# Fitting a minibinder to an Alkalibacterium DUF3848 protein

The target is a DUF3848 domain-containing protein from Alkalibacterium, or possibly one domain of it: MIKRLKDKLNSEYTSFKVEMMAKSKEDIFDSSYKISAYEEIKHLLMNELPFTGLDNKKTIDTLLKTENLIKLVYLEFLNNEAPFPSMEDIYPFIDKLADPSMNSKQQ

The starting design is a 74-residue helical minibinder: SSERKREVARELGRILREEEKKSASSAAAVGYLIAQVMRGRVSTPEEAAALIDQHRPRFSPEVRSDLYEIVRKL

Predicted starting complex, target first:
């Protein structure tokens, strides 16, 4: 389960990097924060999620089924105006994705 | 250490959020500094200060001073 999630995350990040490499050098410079944030979100989901208790089968199945997972987490992270991704910043969103009943409860 | 660089990145990220509201050029350079720290291309206060100096025209004196203080924690 967790190995499949790691493979998915690596594939998503590779696709993102291909997209970034199509930009001019100045545009890549201007995207430096986004690139770093994506890489950190990948790291958090691959390496820190198991230590949170969110690595259960239901959560991992949901994450595997979520298209563009890194992008989705990044966009949610941006809405919070957090300074740089941490597990604390993304945990509530991952928890919410895994529990559909949370969608009927206002955040 | 890995924990220390992430803490510095978070502090730099707060500056980035403020600069996004004031100067795209300044924000981009702060973002680049964060990226270089997280990649390990910049790992000491001295290396970080040199990078800040390389981009000196992008920063106000106040922002530059804050950046120096934050990167001393590397």
């Amino acid at each position: 389960m967790i190995k499949r999630l790691k493979d998915k995350l690596n594939s998503e990040y590779t696709s993102f990097k291909v997209e970034m490499m199509a930009k001019s050098k100045e545009d890549i410079f201007d995207s430096s924060y986004k690139i770093s944030a994506y890489e950190e979100i990948k790291h958090l989901l691959m390496n820190e999620l198991p230590f949170t208790g969110l690595d259960n089968k239901k959560t991992i199945d949901t994450l595997l089924k979520t298209e563009n997972l890194i992008k989705l987490v990044y966009l949610e992270f941006l809405n919070n105006e957090a300074p740089f991704p941490s597990m604390e910043d993304i945990y509530p969103f991952i928890d919410k994705l895994a529990d559909p009943s949370m969608n009927s409860k206002q955040q | 250490s890995s924990e220390r660089k992430r803490e510095v990145a978070r502090e730099l990220g707060r500056i980035l959020r403020e600069e996004e509201k004031k100067s795209a050029s300044s924000a981009a350079a702060v973002g680049y500094l964060i990226a270089q720290v997280m990649r390990g291309r910049v790992s000491t206060p001295e290396e970080a200060a040199a990078l800040i100096d390389q981009h000196r025209p992008r920063f106000s004196p106040e922002v530059r001073s804050d950046l120096y203080e934050i990167v001393r924690k590397l």

The target's site has a helical face, with aromatic Phe29 and Tyr33 at one end and polar Glu40 and His43 at the other, beside a loop carrying Pro83 and Phe84. All structures and binding effects here come from computation, not from measurement.

Each variant mutates the current lead, the best binder so far, and is compared with it.

## Helix 1 and its neighbors

In the binder, Arg14 rests against the target's Pro83, while Gln54, on helix 3, has no steady partner. Does Arg14Lys + Gln54Glu improve predicted binding?

Result: Yes, predicted binding improves, and this becomes the current lead. Lys14 still meets Pro83 and Glu54 makes no steady contact, so the contacts explain neither the gain nor which mutation supplies it.

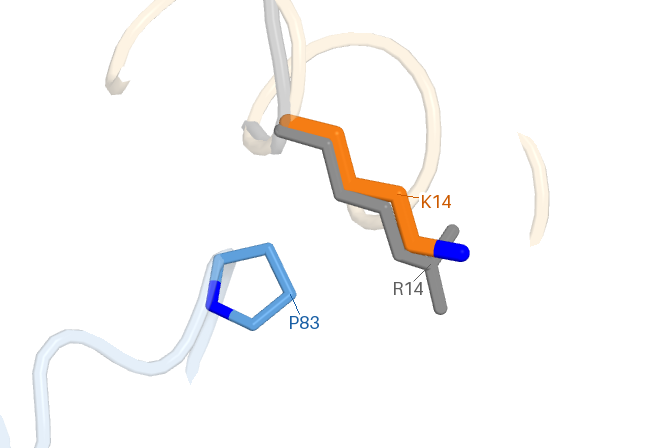
Arg14Lys beside the target's Pro83, with the old side chain gray, the new one orange and target residues blue. The close-ups each come from a single predicted structure, whose polar contacts are dashed; some don't hold up in repeat predictions, and the text doesn't count them.

The lead's Arg6 forms a salt bridge with the target's Glu40 and a hydrogen bond with its His43. Binder Arg10 packs on target Pro83, hydrogen-bonds to Ser86 and the Phe84 backbone, and pairs with Asp89. Does Arg6Ala + Arg10Ile strengthen the modelled hold?

Result: No, it gets far weaker, and no reliable pose emerges. Neither replacement offers a charge or a side-chain hydrogen bond, so both polar networks are probably lost.

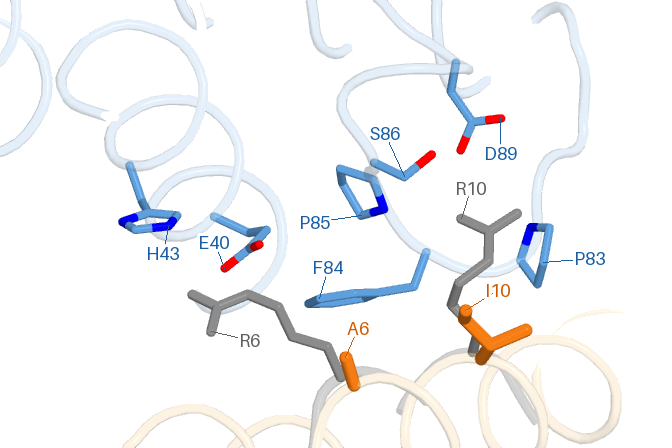
Arg6Ala + Arg10Ile laid onto the lead's pose, near target Glu40, His43, Pro83 and Asp89.

Ala35, on binder helix 2, sits against the target's Ser32. Would Ala35His loosen the predicted grip?

Result: Yes, it loosens greatly, leaving the binder's placement uncertain. An imidazole ring may be too large for a space that suits a methyl group.

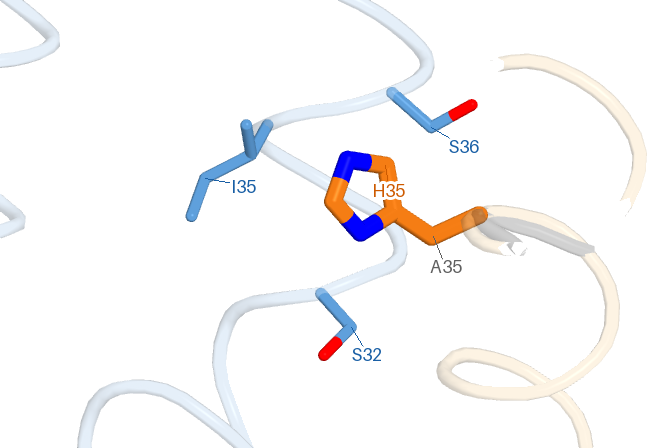
Ala35His laid onto the lead's pose, beside target Ser32, Ile35 and Ser36.

What happens to computed binding with Arg6Gln, which changes only the binder's link to target Glu40 and His43?

Result: It decreases sharply, with no dependable pose. Glutamine can hydrogen-bond but is shorter and neutral, suggesting that arginine's reach and charge matter here.

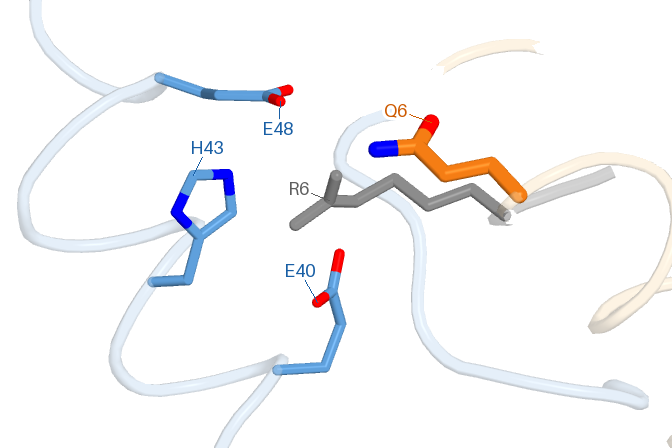
Arg6Gln laid onto the lead's pose, near target Glu40, His43 and Glu48.

Arg6Ala + Arg10Gln replaces the binder arginines that pair with target Glu40 and Asp89. Is the target expected to be bound less tightly?

Result: Yes, much less tightly in the prediction, and the pose shifts. Ala6 has no steady contact, and Gln10 keeps only the packing on target Pro83. Binder Ala9 moves from target Phe84 to Pro83, while binder Lys14 leaves Pro83 and Arg17 loses its hydrogen bond to target Tyr33. New salt bridges, from binder Arg39 and Arg58 to target Glu39 and Asp30, apparently cannot compensate.

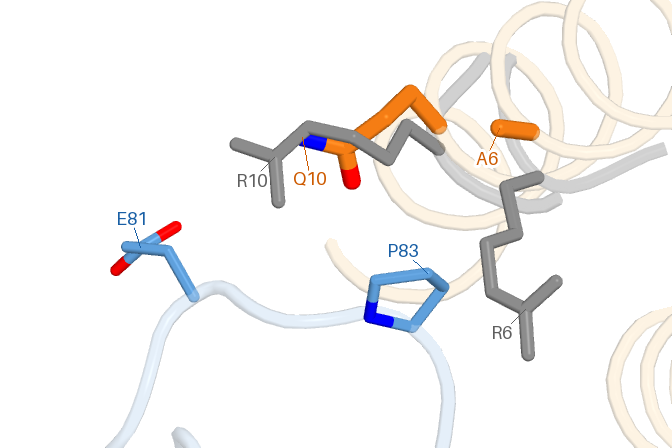
Arg6Ala + Arg10Gln near target Glu81 and Pro83, with the old binder laid onto the new pose.

## Around the target's Phe29 and Tyr33

Binder Arg17 packs on target Tyr33 and hydrogen-bonds to both it and the Ala82 backbone. Binder Arg58, on helix 3, lies against target Phe29. True or false: Arg17Trp + Arg58Val changes predicted binding very little.

Result: False; it deteriorates badly, and no convincing complex forms. Rigid tryptophan may miss the backbone bond and valine may fall short of Phe29, but their effects cannot be separated.

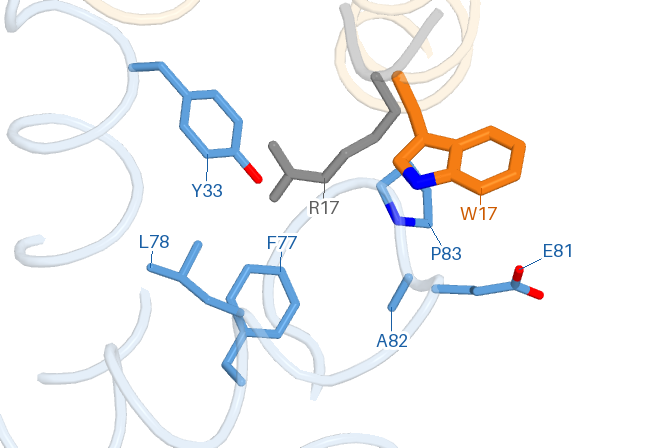
Arg17Trp among target Tyr33, Phe77, Leu78 and Ala82.

Binder Ile34 touches target Tyr33 and Phe84, and neighboring Ala35 touches target Ser32. Does Ile34Phe + Ala35Val improve modelled binding?

Result: No, it declines steeply, with no trustworthy pose. Both mutations add bulk, so crowding is plausible, as with histidine at position 35.

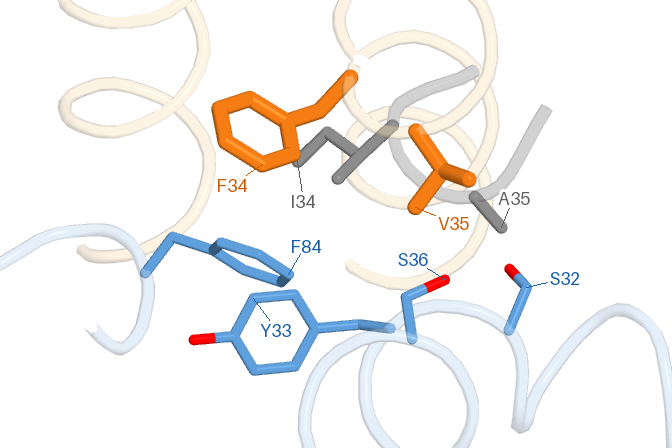
Ile34Phe + Ala35Val beside target Ser32, Tyr33, Ser36 and Phe84.

The binder's Tyr32 and Arg58 share the target's Phe29, and Tyr32 also reaches target Ser32. Does Tyr32Phe + Arg58Tyr strengthen the predicted hold?

Result: No, it becomes far weaker and the pose is unresolved. Aromatic rings can stack favorably, but this pair may fit poorly around Phe29. Either mutation could be responsible.

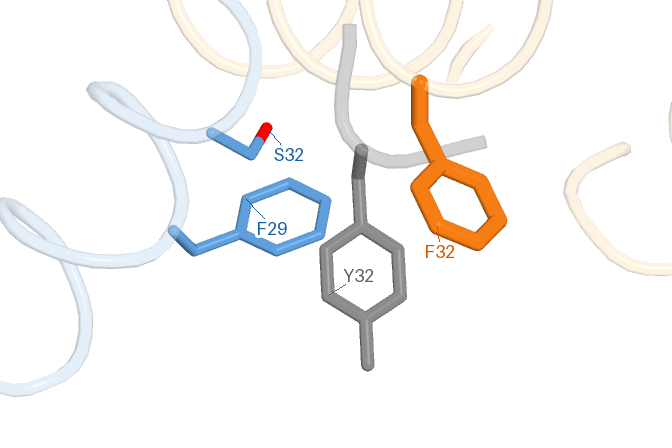
Tyr32Phe next to target Phe29 and Ser32.

## Helix 3 and the middle of the interface

Ala48, on binder helix 3, has no steady contact with the target. Would Ala48Gly loosen the computed grip?

Result: No, the computed grip tightens, making this the current lead. Gly48 has no steady contact either, and binder Ala28 stops packing on target Phe29. The contacts do not account for the gain; a small adjustment between the binder's helices is one possibility.

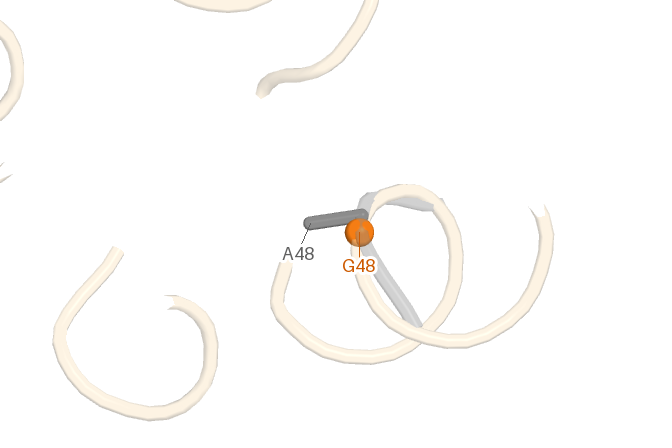
Ala48Gly, with no target residue close enough to draw.

Binder Arg6 still engages target Glu40 and His43, while Gly31, on helix 2, only grazes target Ser32 and Tyr33. What happens to predicted binding with Arg6Tyr + Gly31Ile?

Result: It decreases heavily, and the binder finds no reliable position. Tyrosine cannot form the salt bridge, and isoleucine may push helix 2 away from the target.

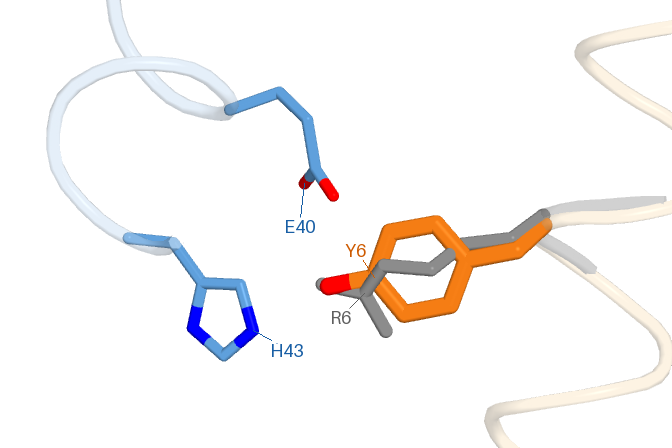
Arg6Tyr laid onto the lead's pose, beside target Glu40 and His43.

In this Gly48 lead, binder Ala35 still meets target Ser32. Is the target expected to be bound less tightly after Ala35His here?

Result: Yes, far less tightly by prediction, again without a credible pose. The same crowding probably applies.

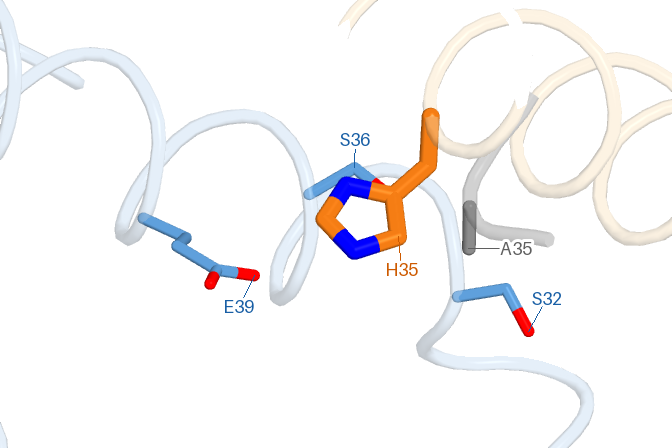
Ala35His near target Ser32, Ser36 and Glu39.

Binder Lys14 packs on target Pro83. Binder Arg39 forms a salt bridge with target Glu39 but also lies near the like-charged target Lys17. True or false: Lys14Asp + Arg39Ile changes modelled binding very little.

Result: False; it deteriorates markedly, and the pose becomes uncertain. Short, negative aspartate may suit a loop containing target Glu81 poorly, though branched Ile39 could also contribute.

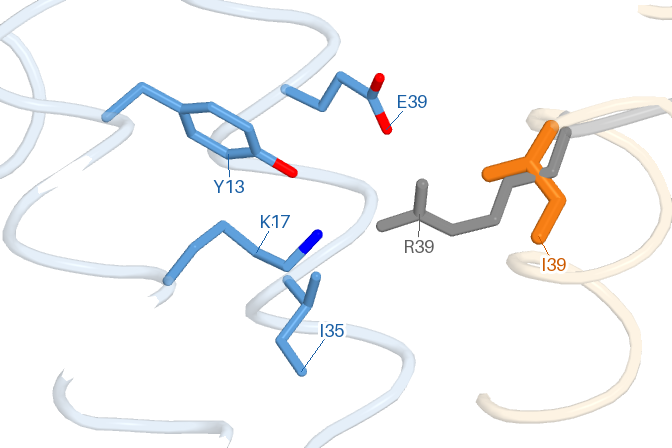
Arg39Ile laid onto the lead's pose, near target Tyr13, Lys17, Ile35 and Glu39.

Binder Arg58 now pairs with target Glu26 as well as packing on Phe29. Does Arg58Tyr alone improve predicted binding?

Result: No, it declines greatly. Tyr58 makes no steady contact, and binder Arg17 loses target Tyr33, although binder Ala28 regains Phe29. Arginine's long, flexible, charged side chain seems to bridge a gap that tyrosine cannot.

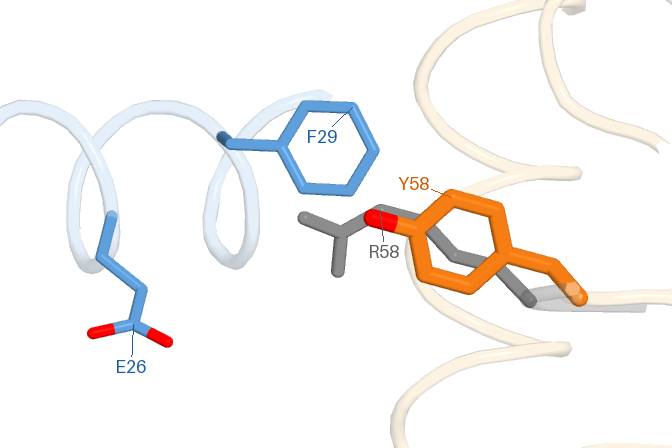
Arg58Tyr near target Glu26 and Phe29.

## Helices 1 and 2 against the helical face

Binder Leu16 rests on target Tyr33, and binder Tyr32 on target Phe29 and Ser32. Does Leu16Ile + Tyr32Trp strengthen the computed hold?

Result: No, it gets much weaker, with no settled pose. Isoleucine's branching near the backbone or tryptophan's larger ring could disturb the fit.

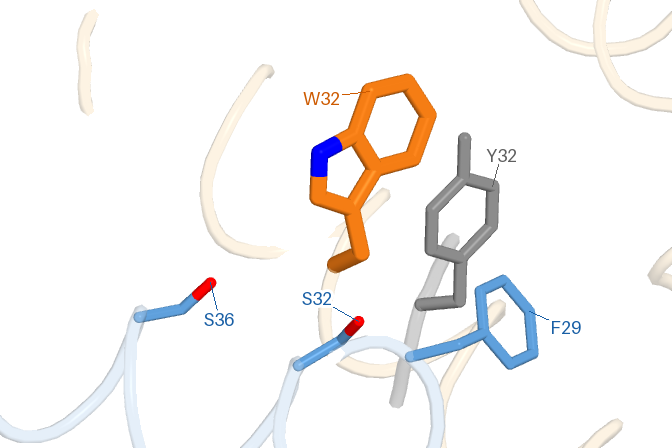
Tyr32Trp beside target Phe29, Ser32 and Ser36.

Would Tyr32Gln, which changes only that binder contact with target Phe29 and Ser32, loosen the predicted grip?

Result: Yes, it loosens drastically, and no dependable pose remains. A polar amide may be a poor neighbor for Phe29's nonpolar ring.

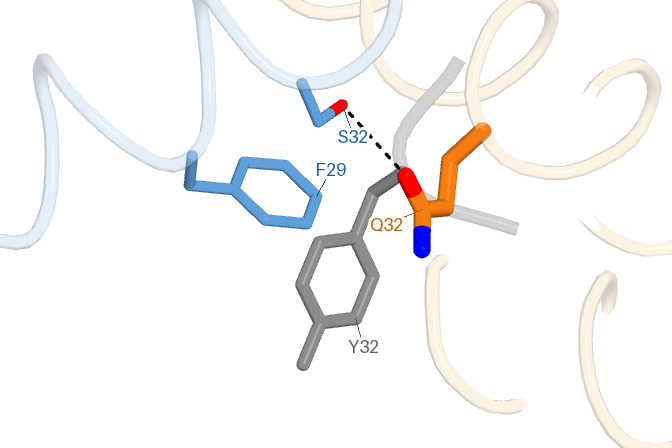
Tyr32Gln next to target Phe29 and Ser32.

Binder Arg17 lies along target Tyr33 and Glu81, hydrogen-bonding to Tyr33 and the Ala82 backbone. What happens to modelled binding with Arg17Val?

Result: It decreases sharply, leaving the pose in doubt. Valine probably lacks both the reach and the hydrogen-bond donor needed to engage the loop.

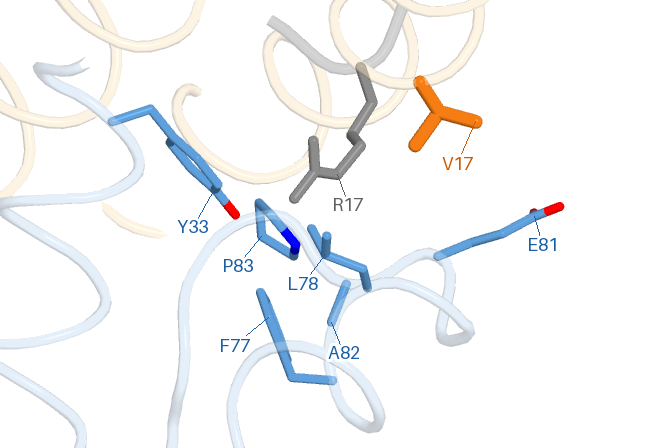
Arg17Val among target Tyr33, Phe77, Glu81 and Ala82.

Binder Gly31 just brushes target Ser32 and Tyr33. Is the target expected to be bound less tightly after Gly31Trp?

Result: Yes, much less tightly in the model, with no convincing placement. Together with the Ile31 variant, this suggests that glycine lets the helices approach closely and leaves little room to fill.

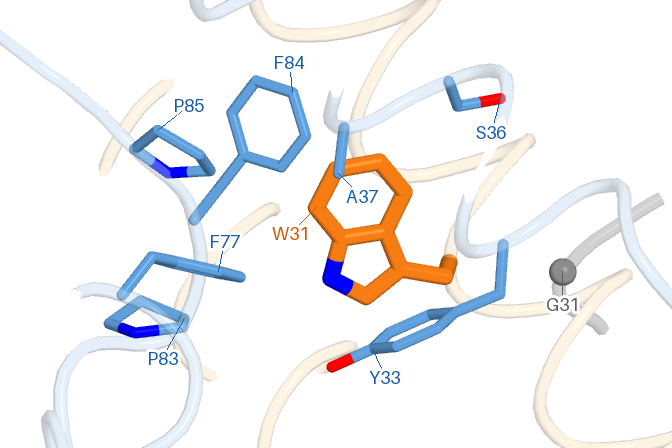
Gly31Trp near target Tyr33, Ser36, Phe77 and Phe84.

Binder Tyr32 covers target Phe29 and Ser32, while binder Arg39 sits between attraction to target Glu39 and repulsion from target Lys17. True or false: Tyr32Ala + Arg39Ser changes predicted binding very little.

Result: True, and the current lead stays. Ala32 still touches Phe29, while Ser39 has no steady contact. Neither the ring nor the salt bridge appears essential in this combination. Alanine may supply enough nonpolar surface, and losing the repulsion may offset losing the attraction.

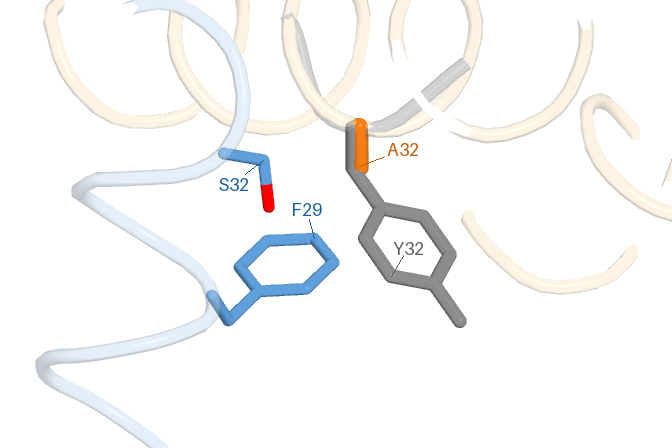
Tyr32Ala beside target Phe29 and Ser32.

Binder Leu16 packs on target Tyr33, and binder Ala28, on helix 2, now touches target Asp30. Does Leu16Phe + Ala28Ser improve predicted binding?

Result: Yes, predicted binding improves, and this becomes the current lead. Phe16 packs on Tyr33, while Ser28 hydrogen-bonds to Asp30 and touches target Phe29. Binder Arg17 lets go of Tyr33, and binder Ala35 of target Ser32. Ring packing and the new hydrogen bond are both plausible contributors, but neither is tested alone.

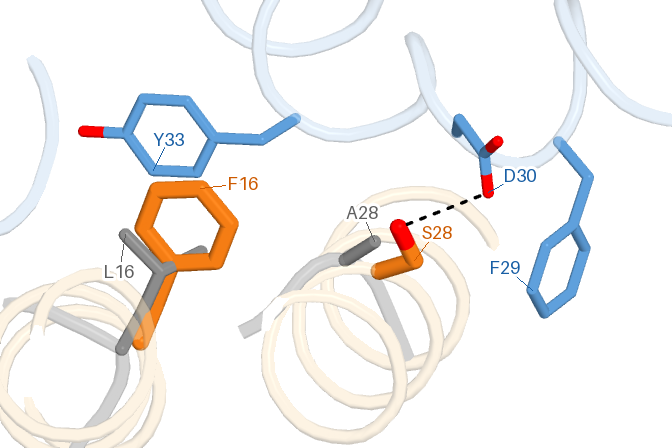
Leu16Phe + Ala28Ser beside target Phe29, Asp30 and Tyr33.

## The whole interface

The best design carries Arg14Lys + Leu16Phe + Ala28Ser + Ala48Gly + Gln54Glu. Its interface is modelled with confidence, and it is predicted to bind far better than the start.

Its sequence is: SSERKREVARELGKIFREEEKKSASSASAVGYLIAQVMRGRVSTPEEGAALIDEHRPRFSPEVRSDLYEIVRKL

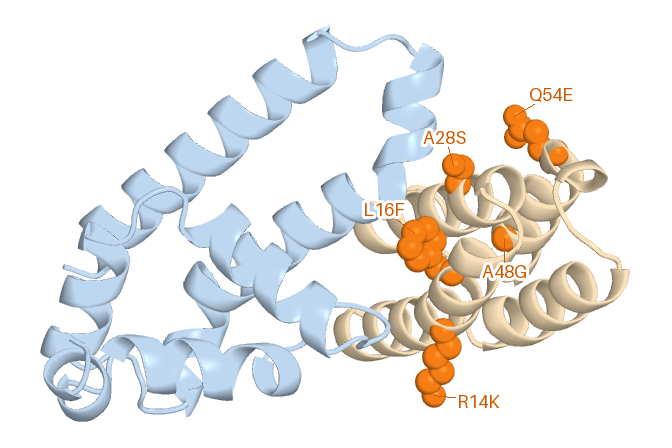
The final complex, with the target pale blue, the binder pale orange and side chains that differ from the start as orange spheres.

## What this target wants

The predictions favor long, positive side chains at the polar sites: binder Arg6 for target Glu40 and His43, Arg17 for the target's Ala82 backbone, and Arg58 alongside target Phe29. Replacing any of these alone costs a great deal of predicted binding. Binder Arg10 makes a rich network with the target's loop and Asp89, though it is only changed together with Arg6.

Around the target's rings, the favored design places Phe16 and Ile34 on Tyr33; Ala9, Ile34 and Met38 on Phe84; and Tyr32 and His55 on Phe29. Its Lys14 rests on target Pro83, and its small, polar Ser28 bonds to target Asp30. Gly48 helps in the model without steadily touching the target.

The predictions argue against bulk at binder positions 31 and 35, glutamine at 32, and neutral replacements for the anchoring arginines. Positions 32 and 39 tolerate alanine and serine together. Overall, they favor a close-fitting helix 2, with small residues at its center and arginines reaching out on either side.